# Mutational analysis of a minibinder against SdpR

The starting design was a helical minibinder of 94 residues that rested its second and third helices against the target, the transcriptional repressor SdpR from Eubacteriales.

Target sequence: MLLTKNLNYDIIHLDEYLNKVGDKLSIQQTLKAISDPSRREILDLLKSGAKTAGEIGQHFEATGATISHHLSVLKSAGLIIDEKKGKFIYYELNMTVFQEILSWITAFTGGDQNE

Starting binder sequence: SEEAEELIDEAVDTFQEKVEEAKEEYRASGGGSDEELQKFIQELFFIFIDAVLKFLDKLDALGLPDEGSEEALQRLIIQLLIRFREAFQEILNN

Backbone model:
Amino acid sequence: MLLTKNLNYDIIHLDEYLNKVGDKLSIQQTLKAISDPSRREILDLLKSGAKTAGEIGQHFEATGATISHHLSVLKSAGLIIDEKKGKFIYYELNMTVFQEILSWITAFTGGDQNE
Amino acid sequence: SEEAEELIDEAVDTFQEKVEEAKEEYRASGGGSDEELQKFIQELFFIFIDAVLKFLDKLDALGLPDEGSEEALQRLIIQLLIRFREAFQEILNN
């Protein structure tokens, strides 16, 4: 169909865009990080807000060291960020990376009044 | 593979359904305020994240991609994202 987008162009453009948006995020590193079902469950838990490693660990029958390893892998991939608040470290989704990807998908440029 | 393409189709249908529901909730709230728009955008983020994670869980359950290479998985995820863009643009142009 002449009216459809060129699939190869879109693939090249998206890959280049993802490589530009973060020093810590590459498609290969991201794919490795989310290939583990436990790490995917951690990401799902963080949709509801920032959590400490202890709060995350309550959802698993894993050691604290195992949870810390998963968090380290997710953080190295740029999928989560951490912030120290008092005595505890809180982990949350890296919304900047997800916002950039979603902006590309939606072609969203801000306030959409008539769609 | 045909199985992976069927999973992509399923994920896109679910994504489209959820985005249409979010759009109707936005319209029903009156729309147009910054607070209502922010809630809509945030819901889109969670619909997107959920769709990608569920797609990957389903691929794992079927042992896909057959090759097991990161390149094959990367191509499937990129295909999914392009399909999400097409679906989203169709919803907005409706």

All structures and binding changes described here were computed, not measured. Binder helix 2 laid hydrophobic side chains against the target helix bearing F98, L102 and I105, and formed salt bridges with target R40 and K47. Helix 3 covered target L7, I11, L14, L31 and W104. Each variant was made from, and compared with, the best design so far, termed the incumbent. Residues below belong to the binder unless assigned to the target.

## E70→Y + I82→A

In helix 3, E70 grazed target K32, and I82 rested on target L7 and D10. Once both were mutated, the binder was predicted to grip more loosely than the incumbent. No reliable pose emerged, and the cost of shortening I82 could not be separated from that of replacing E70.

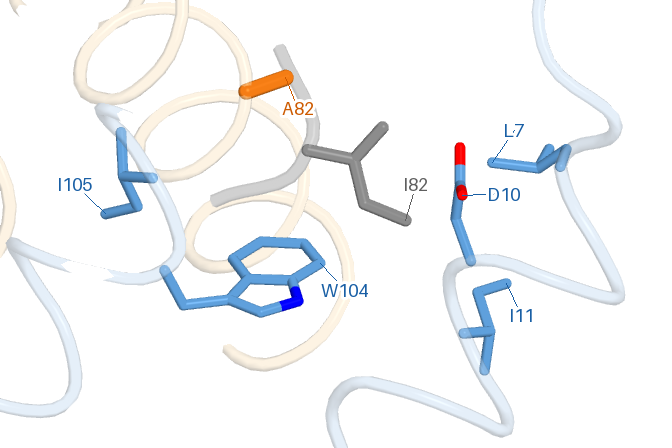
I82→A on the earlier pose near target L7 and D10, with the old side chain gray, the new one orange and target residues blue. In every panel, a dashed line is a polar contact in that particular model; the text counts only contacts that most of the models share.

## D50→S + F88→Y

D50 in helix 2 formed a salt bridge with target K47, close to the like charge of target D44, while F88 in helix 3 met target T106. On this prediction, the pair made binding much weaker. The complex could not be placed confidently, but either the lost charge or the added hydroxyl at 88 may have contributed.

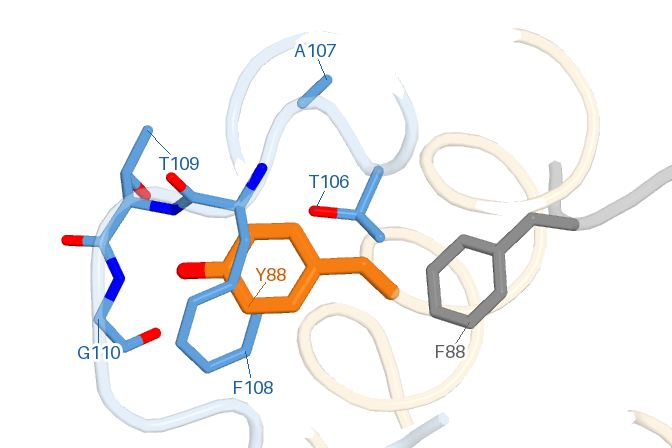
F88→Y on the earlier pose, beside target T106.

## D50→Y

Here only the aspartate near target D44 and K47 was replaced. Predicted binding trailed that of the incumbent. The pose was uncertain, although both mutations of D50 suggested that its salt bridge outweighed the neighbouring repulsion.

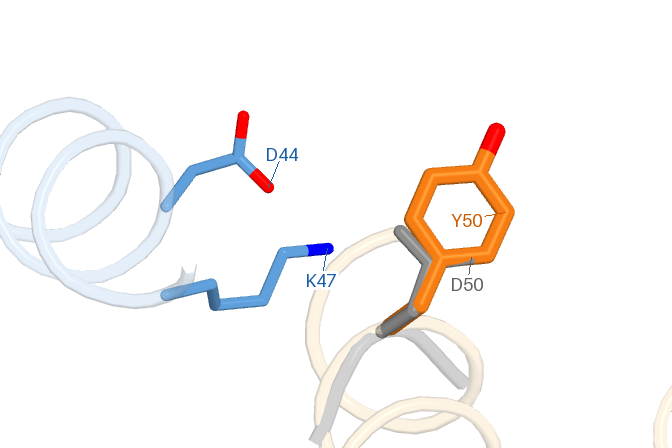
D50→Y on the earlier pose, with target D44 and K47.

## R27→Y + F45→Y + L53→Q

R27 in helix 1 had no stable target contact. In helix 2, F45 lay against target M95, Q99 and L102, and L53 against target R40, L43 and D44. With these mutations, the modelled grip loosened. Without a dependable pose, no single mutation could be blamed.

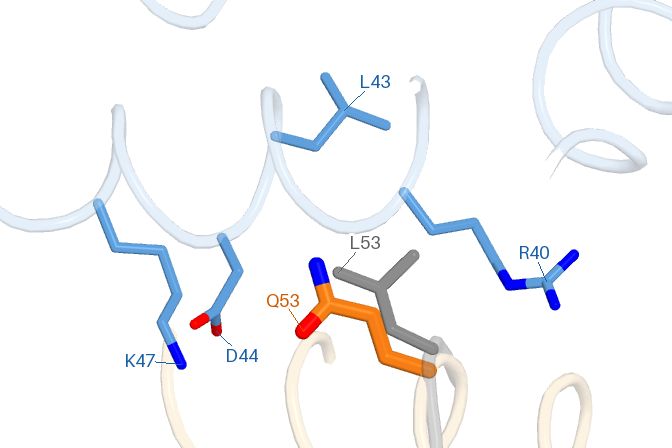
L53→Q on the earlier pose, with target R40, L43 and D44.

## L53→Y + I78→S

L53 touched target R40, L43 and D44, and I78 in helix 3 covered target I11 and L14. The mutations made little difference to predicted binding and were not kept. In a shifted pose, Y53 retained only target R40 and S78 had no lasting partner. New contacts elsewhere, including I41 with target L102, may have compensated.

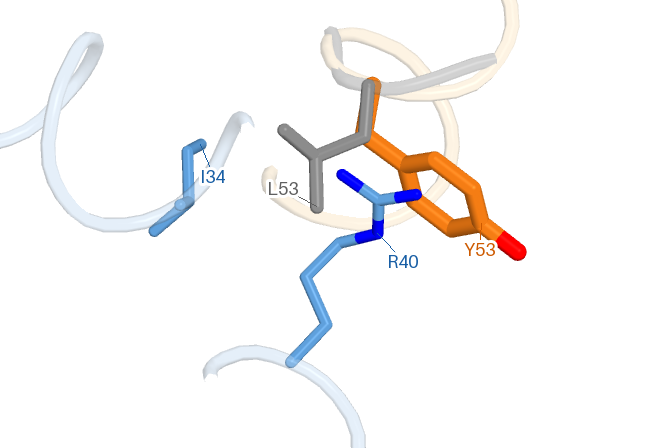
L53→Y near target I34 and R40, with the old binder overlaid on the new pose.

## E70→M

The glutamate that lightly touched target K32 was now mutated alone. Computed binding fell short of the incumbent's. No trustworthy pose was obtained, but charges attract without close packing, so E70 may have mattered more than its contact implied.

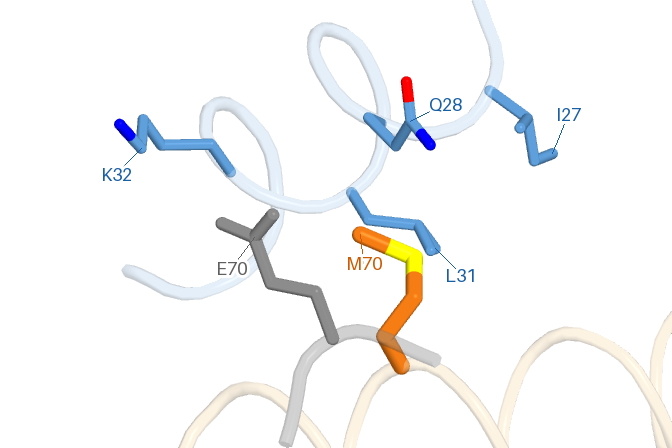
E70→M on the earlier pose, near target L31 and K32.

## E70→L

Leucine, a branched hydrophobic residue, replaced the same glutamate beside target K32. The binder was predicted to hold the target less tightly. Its placement was unresolved, yet every uncharged replacement at 70 had accompanied a loss, consistent with a role for the acid.

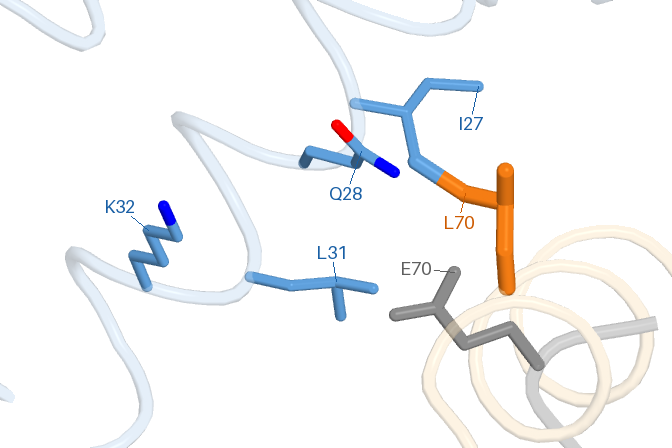
E70→L near target Q28, L31 and K32.

## F84→W

F84 in helix 3 made only glancing contact with target I105. In the prediction, tryptophan weakened binding. The larger ring may have fitted poorly, although there was no firm pose to confirm this.

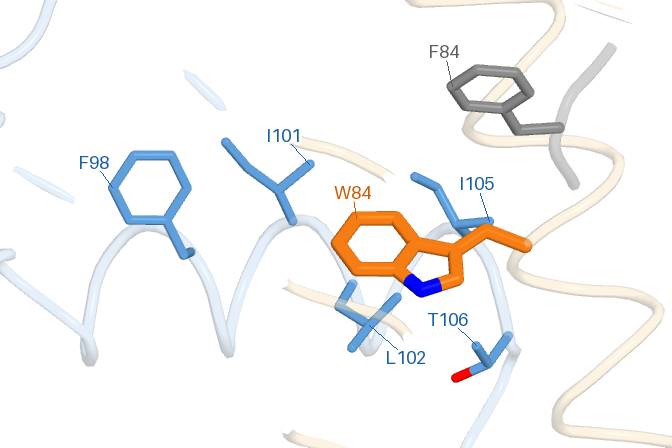
F84→W on the earlier pose, facing target I101, L102 and I105.

## F45→E

F45 pressed its ring against target M95, Q99 and L102. Predicted binding by the glutamate variant far surpassed that of the starting design, and it became the incumbent. E45 no longer reached target L102, but still met target M95 and Q99 and formed a hydrogen bond with the latter. The glutamine amide probably favoured a well-placed acceptor over an aromatic ring.

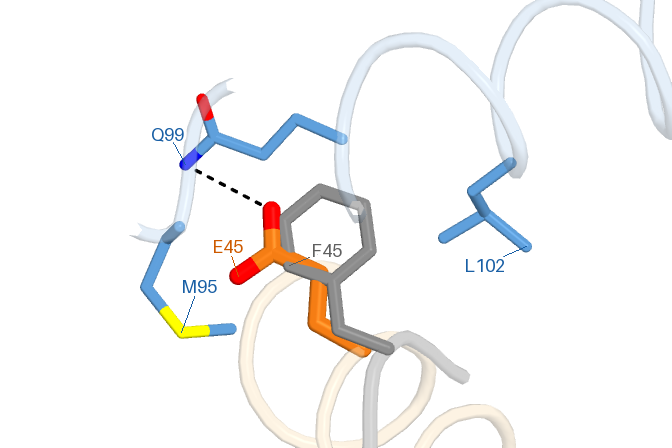
F45→E with target M95, Q99 and L102.

## F46→L + L56→M

In helix 2, F46 leaned on target K47, and L56 on target I34 and R40. Once both were mutated, the modelled grip tightened, and the pair was carried forward. Each new side chain kept the same partners, so the contacts did not explain the gain.

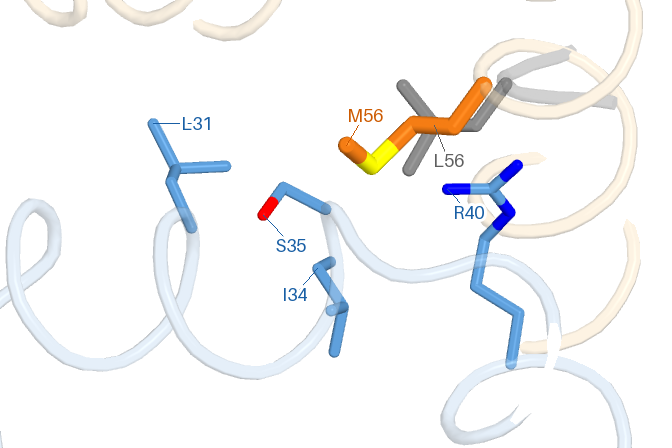
L56→M with target I34, S35 and R40.

## F48→L + K58→L + E86→R

F48 in helix 2 sat against target F98, I101 and I105, whereas K58 in helix 2 and E86 in helix 3 had no persistent target contact. Together the mutations made predicted binding much weaker. The binder shifted, L48 kept only target F98, and contacts of I77 with target L31 and R85 with target W104 disappeared. This rearrangement plausibly caused the loss.

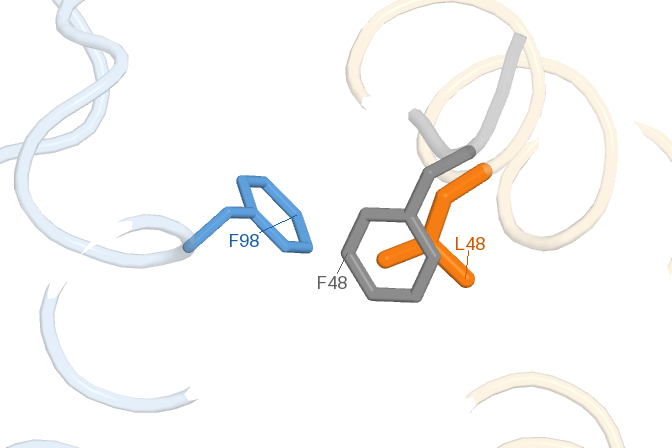
F48→L beside target F98, with the old binder overlaid on the new pose.

## L53→A + L73→D

L53 lay on target R40, L43 and D44, and L73 in helix 3 brushed target L31. Computed binding lagged far behind the incumbent's. No credible pose was found. Removing bulk at 53 and placing a charge beside a target leucine were both possible causes.

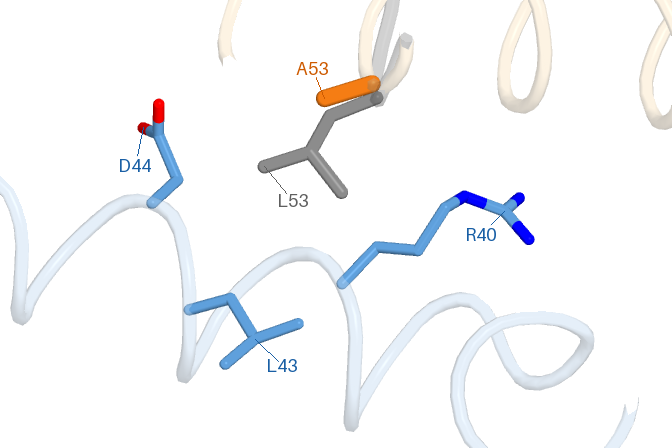
L53→A on the earlier pose, with target R40, L43 and D44.

## F48→L + E86→R

F48, on target F98, I101 and I105, and the unengaged E86 were mutated again, this time with K58 retained. The binder was predicted to grip more tightly and became the incumbent. L48 contacted all three of those target residues and also L102, while R86 formed a salt bridge with target D10. Either could have supplied the gain. The comparison implicated K58→L in the earlier loss, although position 58 had no steady target contact to explain it.

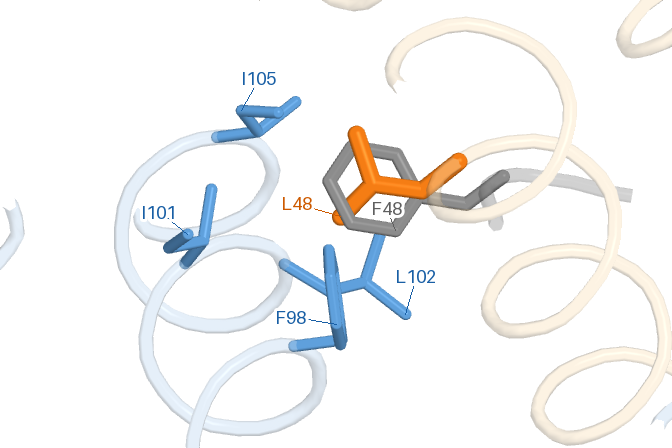
F48→L among target F98, I101, L102 and I105.

## M56→D + D57→W + R85→W

M56 touched target I34, S35 and R40, D57 paired with target R40, and R85 in helix 3 lay along target W104 and I105. On this prediction, the mutations weakened binding greatly. The pose was indeterminate, perhaps because hydrophobic packing and a salt bridge were disturbed at once.

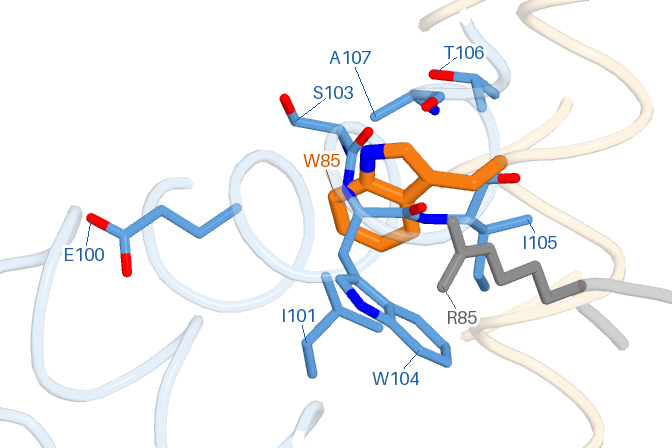
R85→W on the earlier pose, near target W104 and I105.

## F88→Y

F88 rested on target I105 and T106. Modelled binding by the tyrosine variant fell far below the incumbent's. Y88 made no stable contact, the pose moved, and L44 and L48 both lost target L102. The added hydroxyl was probably difficult to accommodate where the nonpolar ring had fitted.

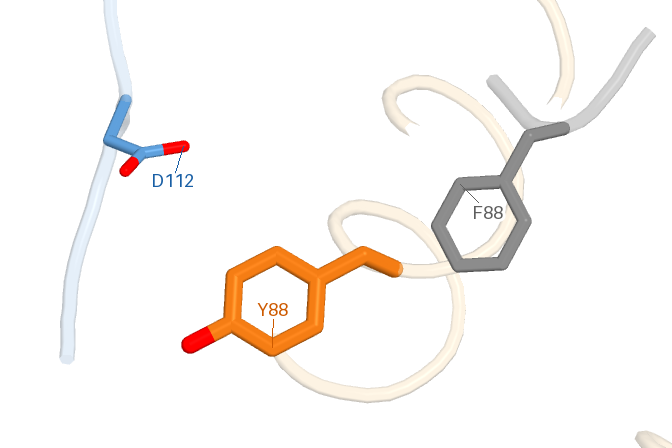
F88→Y with target D112, the old binder overlaid on the new pose.

## Q89→F

Q89 in helix 3 hydrogen-bonded to the backbone of target I105 and touched target F108. With phenylalanine, the expected grip was about the same, and the incumbent stayed. F89 merely skimmed target F108, suggesting that the hydrogen bond contributed little overall.

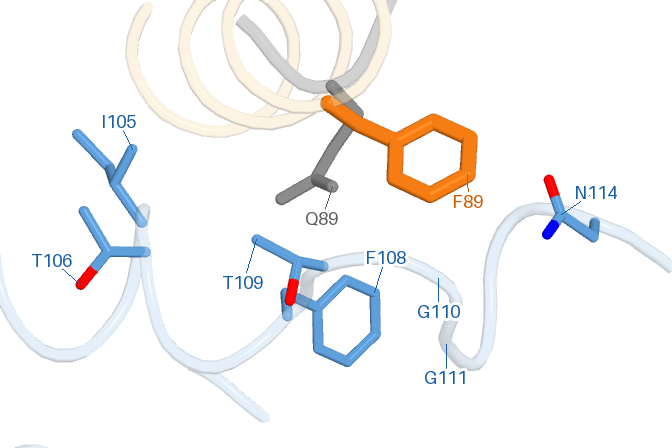
Q89→F near target I105 and F108.

## F15→Y + Q79→E

F15 in helix 1 had no regular target partner, and Q79 in helix 3 met target L7. Predicted binding was essentially unchanged, and neither mutation was kept. Y15 grazed target I105, E79 lost its contact, and R85 gained a hydrogen bond to the backbone of target A107. These changes may have been minor or offsetting.

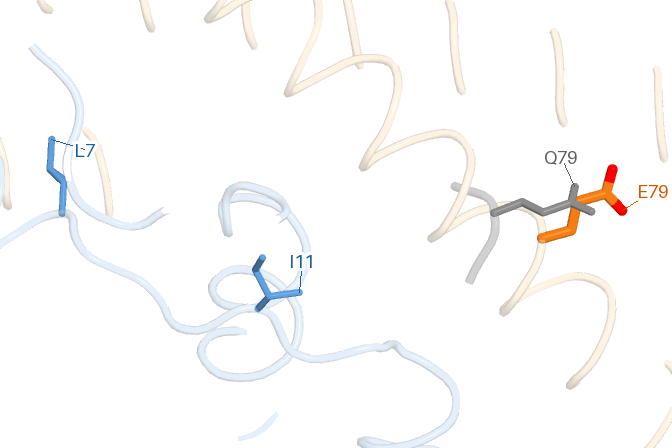
Q79→E near target L7 and I11.

## I49→V + I78→K + I82→V

I49 in helix 2 contacted target M95 and F98, I78 target I11 and L14, and I82 target L7, D10 and I11. Predicted binding surpassed that of the incumbent, which this variant replaced. Both valines kept the existing partners, and V82 added target W104. K78 stayed on target L14 and formed a salt bridge with target D15. Lysine plausibly suited this site by combining a nonpolar stem with a charged tip, but its contribution was not isolated.

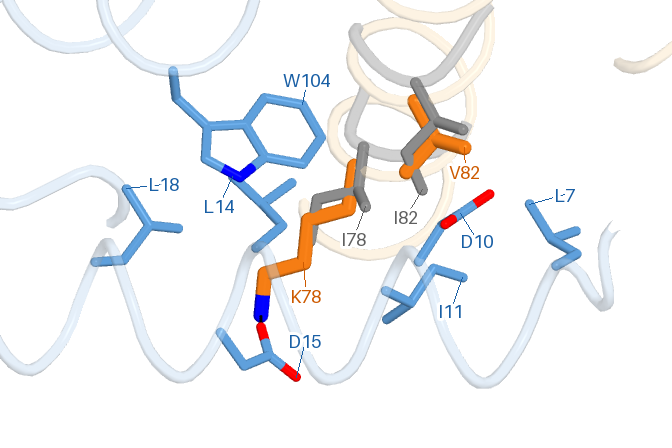
I82→V and I78→K with target L7, L14, D15 and W104.

## F88→L

The ring of F88 spanned target I105 and T106. With leucine in its place, the computed grip loosened. L88 reached only target I105, and V82 lost target W104. Taken with the tyrosine variants, this suggested that the site needed both the reach and the nonpolar edge of phenylalanine.

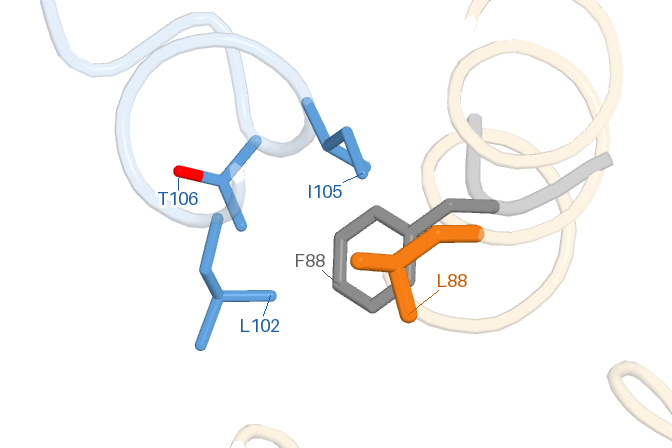
F88→L with target L102, I105 and T106.

## The resulting design and the preferences of SdpR

The best design carried F45→E + F46→L + F48→L + I49→V + L56→M + I78→K + I82→V + E86→R. Its interface was modelled confidently, and its predicted binding far exceeded that of the starting design.

Final binder sequence: SEEAEELIDEAVDTFQEKVEEAKEEYRASGGGSDEELQKFIQELELILVDAVLKFMDKLDALGLPDEGSEEALQRLIKQLLVRFRRAFQEILNN

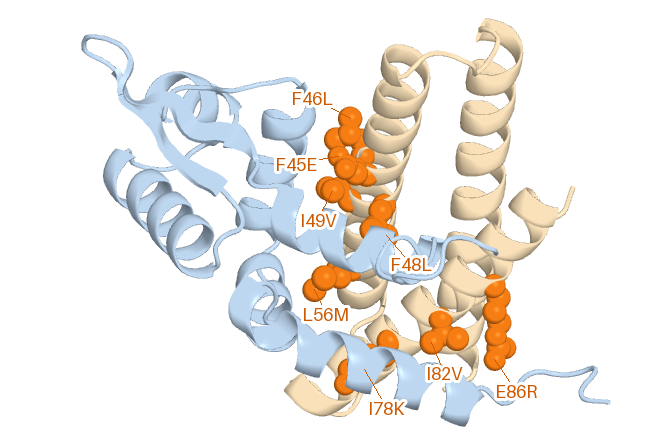
The final complex, with the target pale blue, the binder pale orange and side chains that differ from the start as orange spheres.

The predictions favoured a hydrophobic core shared by two binder helices. On helix 2, aliphatic residues at 44, 48 and 49 covered the target surface around F98 and L102, while L53 and M56 met target I34 and R40. On helix 3, I77 covered target L31, L81 and V82 covered the target helix bearing L7 and L14, and phenylalanine at 88 fitted target I105 and T106.

Around this core, they favoured complementary polar groups: glutamate at 45 for target Q99, acids at 50, 57 and 60 for target K47 and R40, and bases at 78 and 86 for target D15 and D10. Among the retained mutations, only F45→E was tested alone. The predictions argued against tyrosine or leucine at 88, tryptophan at 84, and removal of the charges at 50, 58 or 70, even though the last two made little or no direct contact with the target.